# Shaping an antibody Fv against a Bacteroidota antitoxin

The target is an antitoxin from Bacteroidota, possibly a single domain of it: MQVTTYTSFRQKLKSYLDKVRNNHTPLYVTSANGEDVVVLSKSDYESMEETFYLLKSPANASRLLQGIEAYEKGLGKERRLIEE

The starting binder is an antibody Fv: VH: QVQLVQSGAEVKKPGASVKVSCKASGYSSLYAALNWVRQATGQGLEWMGWMVRFFGVAGYAQKFQGRVTMTRNTSISTAYMELSSLRSEDTAVYYCARLRPAKDPGGGIYFDVWGQGTTVTVSS VL: QSVLTQPPSVSAAPGQKVTISCSGSSSNIGRNAVYWYQQLPGTAPKLLIYSNDKRPSGIPDRFSGSKSGTSATLGITGLQTGDEADYYCGTPGNPDSVDQVFGGGTKLTVL

Computed backbone of the complex, before any changes:
Amino acid sequence: MQVTTYTSFRQKLKSYLDKVRNNHTPLYVTSANGEDVVVLSKSDYESMEETFYLLKSPANASRLLQGIEAYEKGLGKERRLIEE
Amino acid sequence: QVQLVQSGAEVKKPGASVKVSCKASGYSSLYAALNWVRQATGQGLEWMGWMVRFFGVAGYAQKFQGRVTMTRNTSISTAYMELSSLRSEDTAVYYCARLRPAKDPGGGIYFDVWGQGTTVTVSS
Amino acid sequence: QSVLTQPPSVSAAPGQKVTISCSGSSSNIGRNAVYWYQQLPGTAPKLLIYSNDKRPSGIPDRFSGSKSGTSATLGITGLQTGDEADYYCGTPGNPDSVDQVFGGGTKLTVL
């Protein structure tokens, strides 16, 4: 997760936008008043929309709910994703 | 520029496991639906399952339930498929592929980008 | 034992045309769009046709697709020796899921 402040984001705007586009990771921009924003590349946003479309089918939605249920019961550790 | 790059060929004995990696570049592999398809020598394509890394969701073809596990790396570009309890009939080329919906109403879903394939040979 | 049925092989001379059929059922092709892949010898499959009849950028218009009822057809005109490949149809196996089914493949020989 990448996090920056409003001031730092403004000062290094091009650098942060280039990182978002090149690294394909969200950038969280925080402020003291708690009105945070998330910056995504357009391609990432479009990929997320496409995947939401795929997941809305009943069969795929059921698989998502099964994964959430297993994690909440503590089974996620035995099926853990590989961490670096 | 948009690529899926897979790990190299593997030779395994029956009963072992194999783990094939698939690294994406030039697009977000975090949000996209990634699929695994295999092809035995001289035979057709066989779908194994799909995953979405961001949601931690996977679905496996019934034939592979219990033997296949699809996993991810938190450094965002790499997905894995592990097939356990290998048999000689698991000898195949294993592909990762990106699944996308067509934007048209009533359009299809399709694999628009394929990895180069990973040859897995299971021999006694 | 493929869910979708294709002829095992077809052949024709350079410059001619062929069609490759793909037969399914009301639960797959009858309810879902069909896509086609070309697999040249020794390479990964490549998307040739999507949404029944649409070509991705870079695919010449001598490749065409159509769907009627529970069957789909790939047409190839102006055959070239570089078209020698295996051709696969595919479609979702269940309209409620991304689970995929493929045809058994058709080997095209250009004589």

The site is mostly helical. One stretch runs from S43 to K56, mixing acidic D44 and E50 with hydrophobic M48, F52, L54 and L55. Further helical surface extends from N60 to Y71, while H24, P26 and L40 lie in loops.

Binder residues carry a VH or VL label and target residues carry none. Numbering is sequential along each chain. All structures and binding effects here are computed, and none is measured. Each mutant is compared with the parent, meaning the best design so far.

## 1. VH Y31S

This change trims a CDR-H1 tyrosine to serine. The starting design has no reliable pose, so the tyrosine's contacts are unknown. The calculation disfavors the mutant. It also lacks a clear pose, leaving no structural explanation.

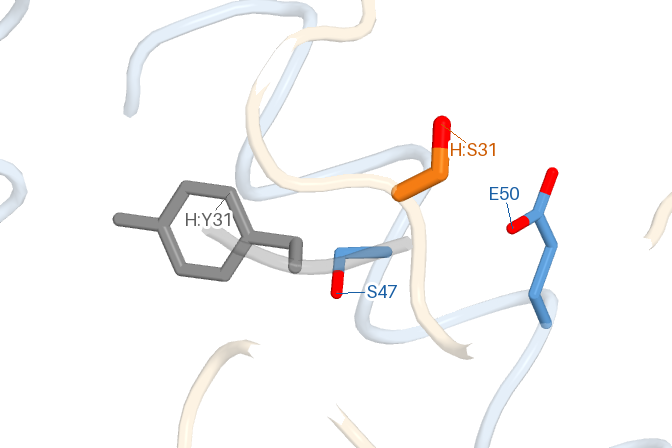
VH Y31S near target S47 and E50, with the old binder laid onto the new pose, the old side chain gray, the new one orange and target residues blue. Each close-up shows one of several predicted models, with close polar atoms joined by dashes; the discussion ignores those that don't recur across predictions.

## 2. VH W50S and VL D99R

A CDR-H2 tryptophan becomes serine, and a CDR-L3 aspartate becomes oppositely charged arginine. Neither original residue has known partners. The pair is disfavored. With placement still uncertain, neither change can be singled out.

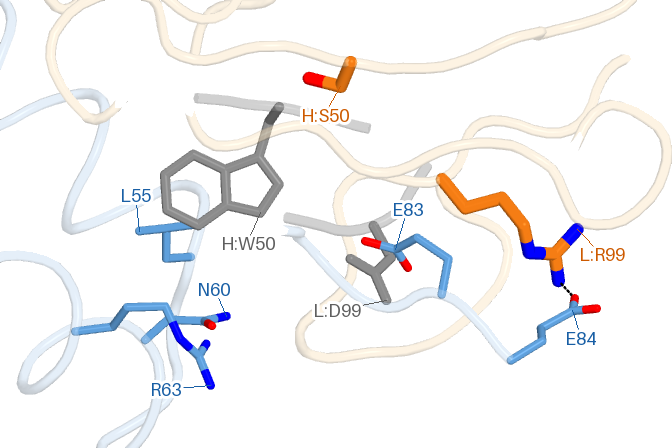
VH W50S and VL D99R with target L55, N60, R63, E83 and E84.

## 3. VH Y31Q and VH W50F

Glutamine replaces the CDR-H1 tyrosine and phenylalanine replaces the CDR-H2 tryptophan, again without prior contacts to go on. This mutant is disfavored too, and no dependable pose emerges to say why.

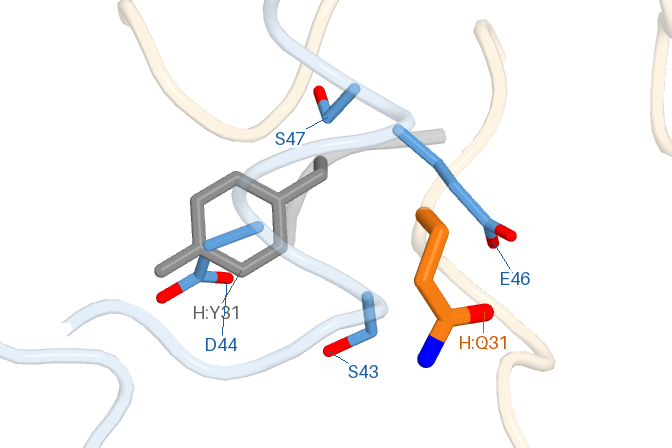
VH Y31Q near target S43, D44, E46 and S47, with the old binder laid onto the new pose.

## 4. VH Y31F and VH A33L

In CDR-H1, whose contacts are so far undefined, the tyrosine loses its hydroxyl and a nearby alanine grows to leucine. The calculation strongly favors this mutant, which becomes the parent.

A defined interface appears. VH F31 rests against L40, D44, S47 and M48, VH L33 meets T51, L54 and L55, and both make backbone hydrogen bonds to T51. Burying these hydrophobic side chains plausibly anchors the loop along the helix, though the credit belongs to the pair.

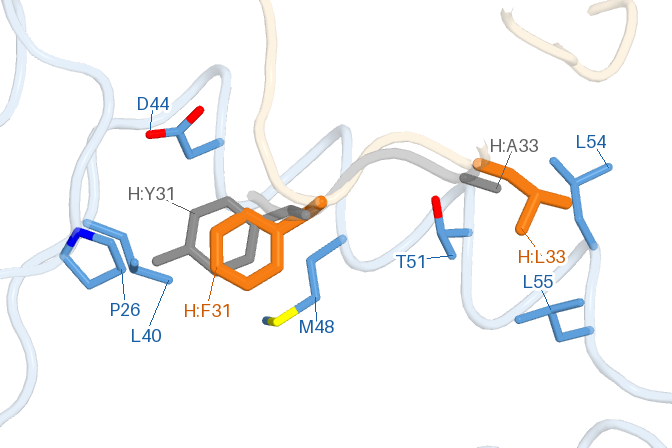
VH Y31F and VH A33L with target P26, L40, D44, M48, T51, L54 and L55.

## 5. VH F31Q

Glutamine replaces the ring lying against L40, D44, S47 and M48. The change is strongly disfavored. The binder can no longer be placed reliably, suggesting that a flexible, polar amide cannot stand in for the ring beside L40 and M48, even with VH L33 present.

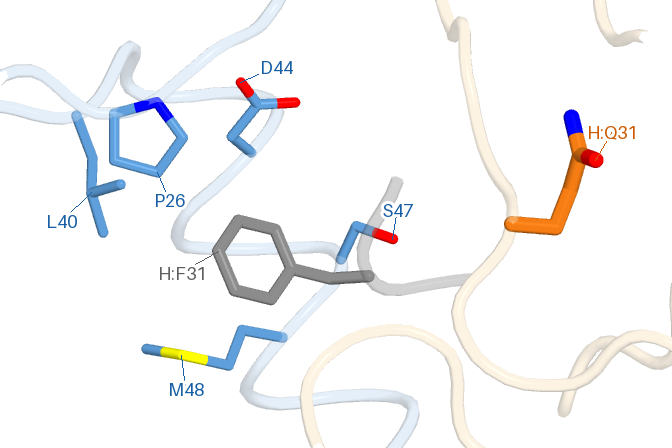
VH F31Q laid onto the parent's pose, with target P26, L40, D44, S47 and M48.

## 6. VH V57D and VH I109M

VH V57 in CDR-H2 contacts R63, L64 and G67, while VH I109 in CDR-H3 touches L54. Swapping in aspartate and methionine is strongly disfavored.

VH M109 still reaches L54, but VH D57 keeps only R63. VH W50 loses N60 and VH L33 loses its packing against T51, although VH L30 picks up P26. The likelier culprit is a charge beside nonpolar L64 and G67, but the changes are not tested separately.

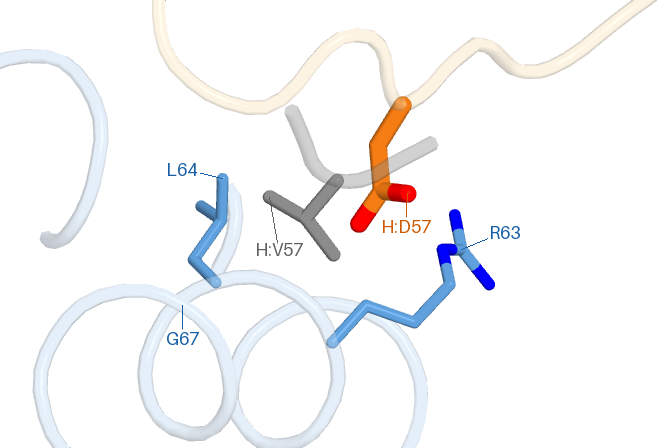
VH V57D with target R63, L64 and G67.

## 7. VH F55H and VH V57Y

Both changes fall in CDR-H2. Histidine replaces a phenylalanine nestled among F52, I68 and Y71, and tyrosine replaces the valine against R63, L64 and G67. The calculation disfavors them by a wide margin.

The pose shifts, and neither new residue holds a lasting contact. Hydrogen bonds from VH L33 to T51 and VH W50 to N60 disappear. Histidine may be too polar for its patch, and tyrosine too bulky for the valine's place.

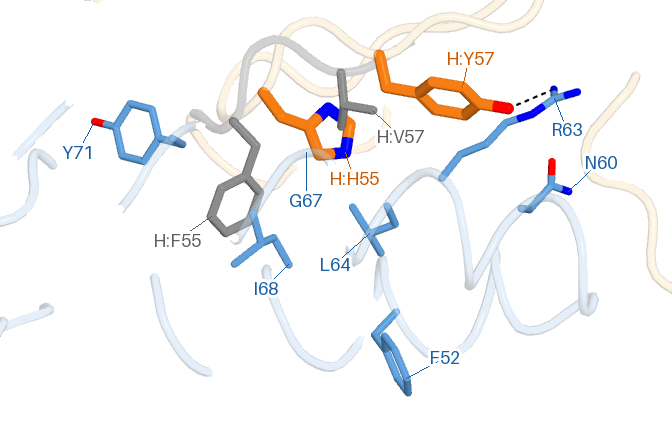
VH F55H and VH V57Y with target F52, N60, R63, L64, G67, I68 and Y71.

## 8. VH S29R and VH F31L

Arginine replaces a CDR-H1 serine that hydrogen bonds to S47, and leucine replaces the ring against L40, D44, S47 and M48. The mutant is strongly disfavored and has no trustworthy pose. Leucine may lack the ring's broad surface, or arginine may crowd the helix.

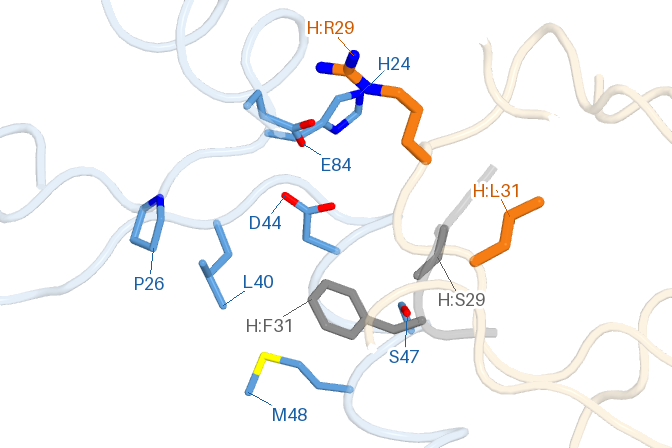
VH S29R and VH F31L with target H24, P26, L40, D44, S47, M48 and E84.

## 9. VH F55D

Here the ring touching F52, I68 and Y71 changes alone, to aspartate. The calculation strongly disfavors it.

VH D55 touches only G67, while VH W50 loses N60 and VH F54 loses P26. New contacts from VH S28 and VH L30 do not compensate. A short, charged side chain probably leaves the hydrophobic patch uncovered and is costly to remove from water.

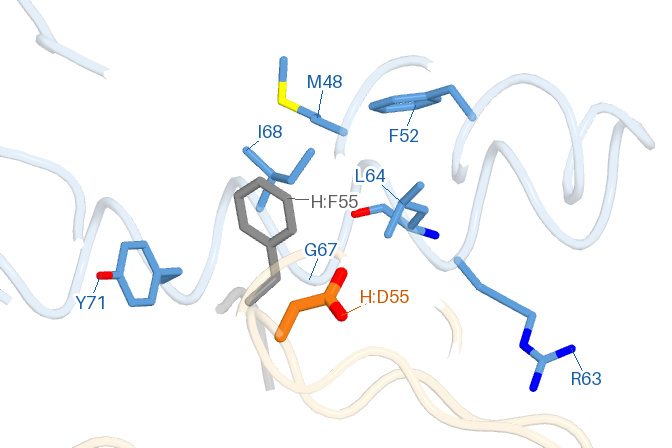
VH F55D with target M48, F52, R63, L64, G67, I68 and Y71.

## 10. VH P101H

Histidine replaces a CDR-H3 proline that sits against E50, Y53 and L54. The change is favored and is carried forward in the new parent.

VH H101 keeps those neighbors and adds a backbone hydrogen bond to E50. In CDR-H2, VH A58 gains a backbone hydrogen bond to R63. Proline restricts the backbone and has no amide hydrogen to donate, so the benefit may come as much from removing proline as from adding histidine.

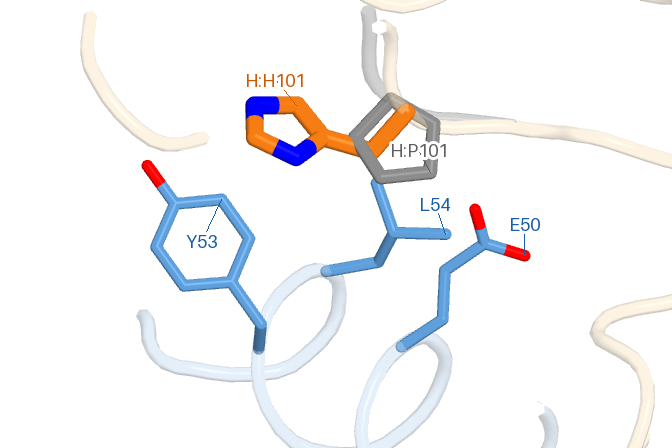
VH P101H with target E50, Y53 and L54.

## 11. VH W50S and VH H101W

VH W50 lies against L55, N60 and R63 and hydrogen bonds to N60, while VH H101 engages E50, Y53 and L54. Shrinking the first to serine and enlarging the second to tryptophan is strongly disfavored.

No convincing pose remains. Serine could leave a cavity, consistent with the earlier disfavored mutants that replace VH W50, but the new tryptophan could also crowd CDR-H3.

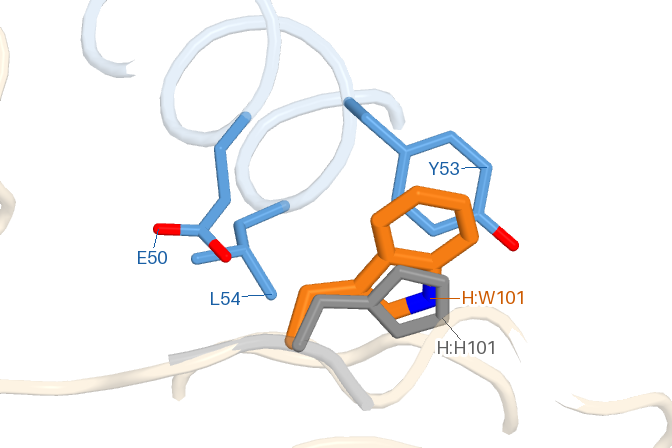
VH H101W laid onto the parent's pose, with target E50, Y53 and L54.

## 12. VH A58I and VH L99I

Isoleucine replaces both VH A58, with its backbone hydrogen bond to R63, and VH L99 in CDR-H3, which only grazes E50 and L54. The calculation heavily disfavors the combination.

VH I58 merely brushes R63, and VH I99 remains peripheral. Hydrogen bonds from VH S29 to D44, VH L33 to T51 and VH W50 to N60 are lost. Isoleucine branches close to the backbone, which may distort either loop.

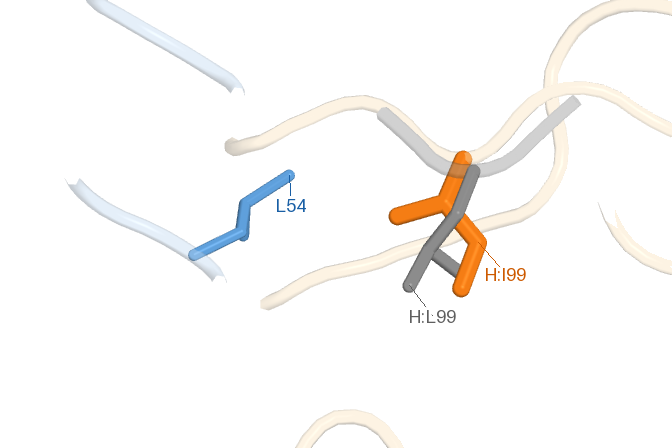
VH L99I with target L54.

## 13. VH A32M and VH F55L

Methionine replaces a CDR-H1 alanine with a backbone hydrogen bond to S47, and leucine replaces the ring among F52, I68 and Y71. This mutant is strongly disfavored.

VH M32 only skims S47 and T51, VH L55 retains just I68, and VH F31 loses P26 and D44. Methionine may push CDR-H1 away from the helix, while leucine seems too small to span the aromatic patch. Either could account for the result.

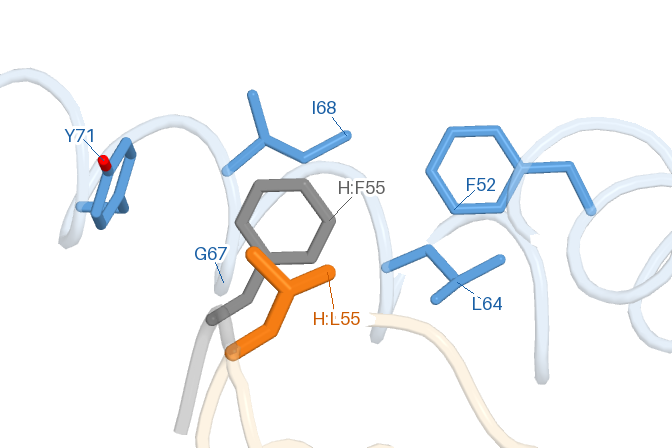
VH F55L with target F52, L64, G67, I68 and Y71.

## 14. VH F54V and VH K103N

VH F54 in CDR-H2 bridges P26 and Y71, whereas VH K103 in CDR-H3 has only glancing contact with E50. The calculation strongly disfavors changing them to valine and asparagine.

VH V54 keeps Y71 but loses P26, and VH N103 has no persistent partner. Hydrogen bonds to D44 and N60 drop out elsewhere. Valine's shorter reach is a plausible cause, though losing a positive charge near E50 may contribute.

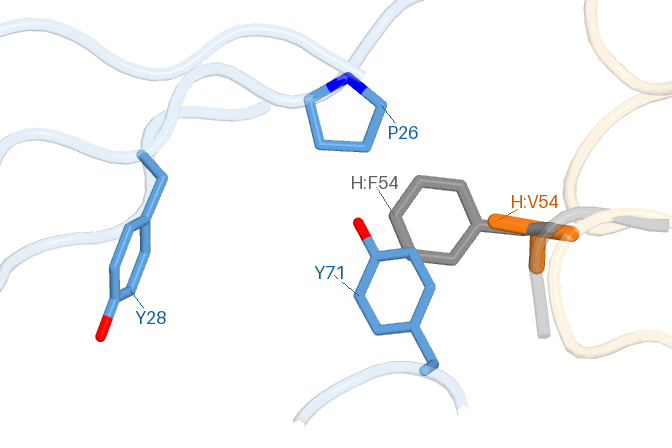
VH F54V with target P26, Y28 and Y71.

## 15. VH L33M

Methionine replaces the leucine that contacts T51, L54 and L55 and makes a backbone hydrogen bond to T51. The change is strongly disfavored.

VH M33 touches the same residues, but that hydrogen bond is gone, as are those from VH S29 to D44 and VH W50 to N60. VH F55 also loses Y71, while VH S28 gains a hydrogen bond to D44. Hydrophobicity alone appears insufficient, and leucine's branched shape may seat the loop more precisely.

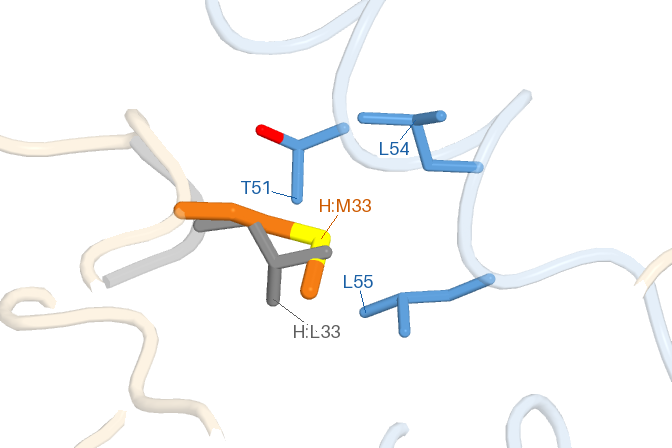
VH L33M with target T51, L54 and L55.

## 16. VH L99V

The CDR-H3 leucine at the fringe of E50 and L54 shortens to valine. The calculation disfavors this mutant.

VH V99 is similarly marginal, but VH R100 loses packing against E50, VH L33 loses packing against T51, and VH S29 loses its bond to D44. As the isoleucine mutant also suggests, leucine may support neighboring residues better than a side chain branched near the backbone.

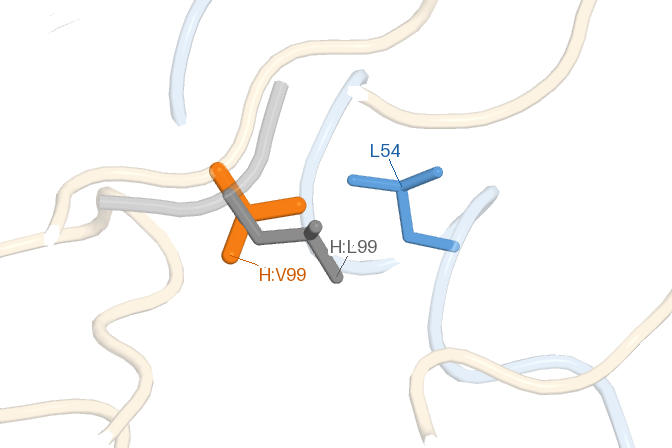
VH L99V with target L54.

## 17. VH Y27H

Histidine replaces a CDR-H1 tyrosine that leans on H24 and S43 and hydrogen bonds to S43 and D44. The calculation is essentially indifferent, and the parent stays.

VH H27 touches H24 and hydrogen bonds to it, giving up S43 and D44. The new interaction may roughly offset the lost ones.

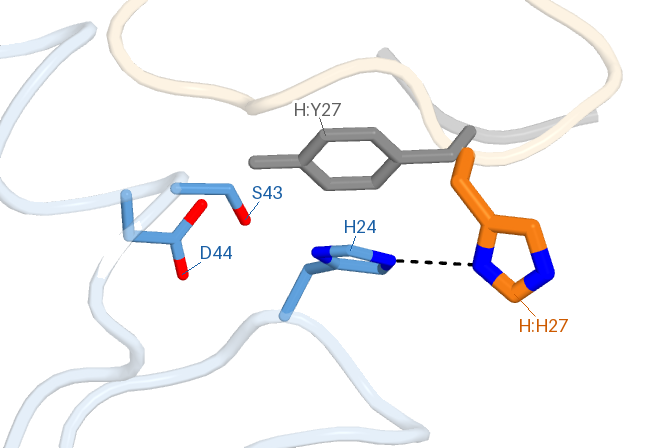
VH Y27H with target H24, S43 and D44.

## 18. VH S29R and VH A58M

Arginine replaces the serine that in this parent hydrogen bonds to D44, and methionine replaces the alanine with a backbone bond to R63. The pair is disfavored.

Both bonds vanish, leaving VH R29 in faint contact with S43 and S47, and VH M58 with R63. VH L33 also loses its hold on T51. Small residues may allow a closer approach at these positions, though neither change is isolated.

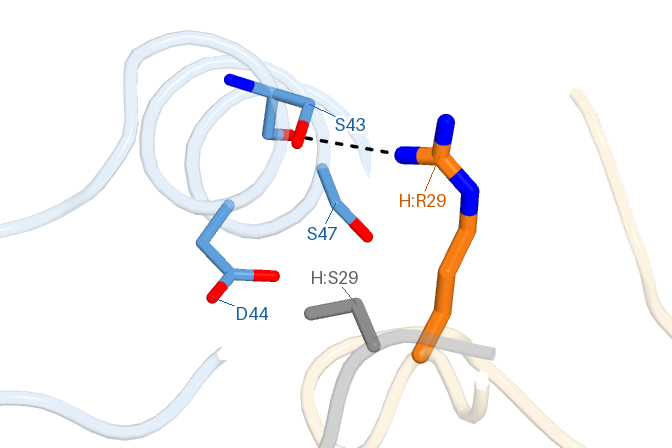
VH S29R with target S43, D44 and S47.

## The resulting design

The best design overall is mutant 10, carrying VH Y31F, VH A33L and VH P101H: VH: QVQLVQSGAEVKKPGASVKVSCKASGYSSLFALLNWVRQATGQGLEWMGWMVRFFGVAGYAQKFQGRVTMTRNTSISTAYMELSSLRSEDTAVYYCARLRHAKDPGGGIYFDVWGQGTTVTVSS VL: QSVLTQPPSVSAAPGQKVTISCSGSSSNIGRNAVYWYQQLPGTAPKLLIYSNDKRPSGIPDRFSGSKSGTSATLGITGLQTGDEADYYCGTPGNPDSVDQVFGGGTKLTVL

The calculation strongly favors it over the start, and its interface is predicted with moderate confidence.

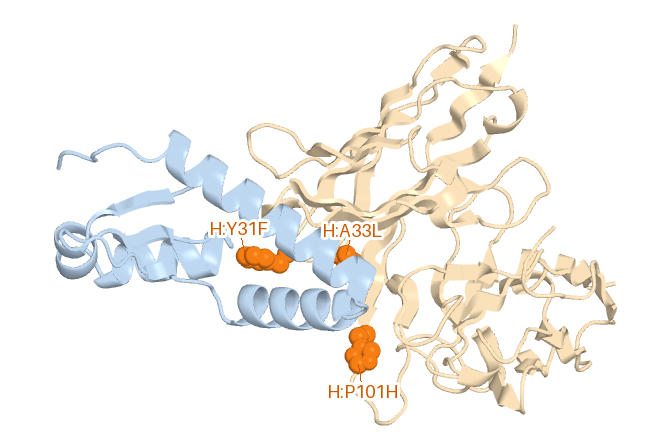
The final complex, with the target pale blue, the binder pale orange and the side chains changed from the start as orange spheres.

## What this target wants from a binder

The predictions favor a closely fitted hydrophobic surface, supplied mostly by VH. In CDR-H1, that means phenylalanine at VH 31 against P26, L40 and M48, and leucine at VH 33 against T51, L54 and L55. In CDR-H2, it means phenylalanine at VH 55 spanning F52, I68 and Y71. Single changes support each of these choices. Paired changes also point to keeping aromatic VH W50 and VH F54 and compact, nonpolar VH V57.

Polar contacts complete the modelled interface. Histidine is favored over proline at VH 101, where it forms a backbone hydrogen bond to E50, and VH 27 accepts tyrosine or histidine. Salt bridges join VH R100 to E50 and VL D96 to K56, and VL V98 rests against L54 and L55, though these positions are never varied.

The predictions argue against polar or charged residues in the hydrophobic patches and, more tentatively, against bulk at VH 29, VH 32 and VH 58. Even conservative changes such as VH L33M and VH L99V are disfavored, so side-chain shape appears to matter alongside chemical class.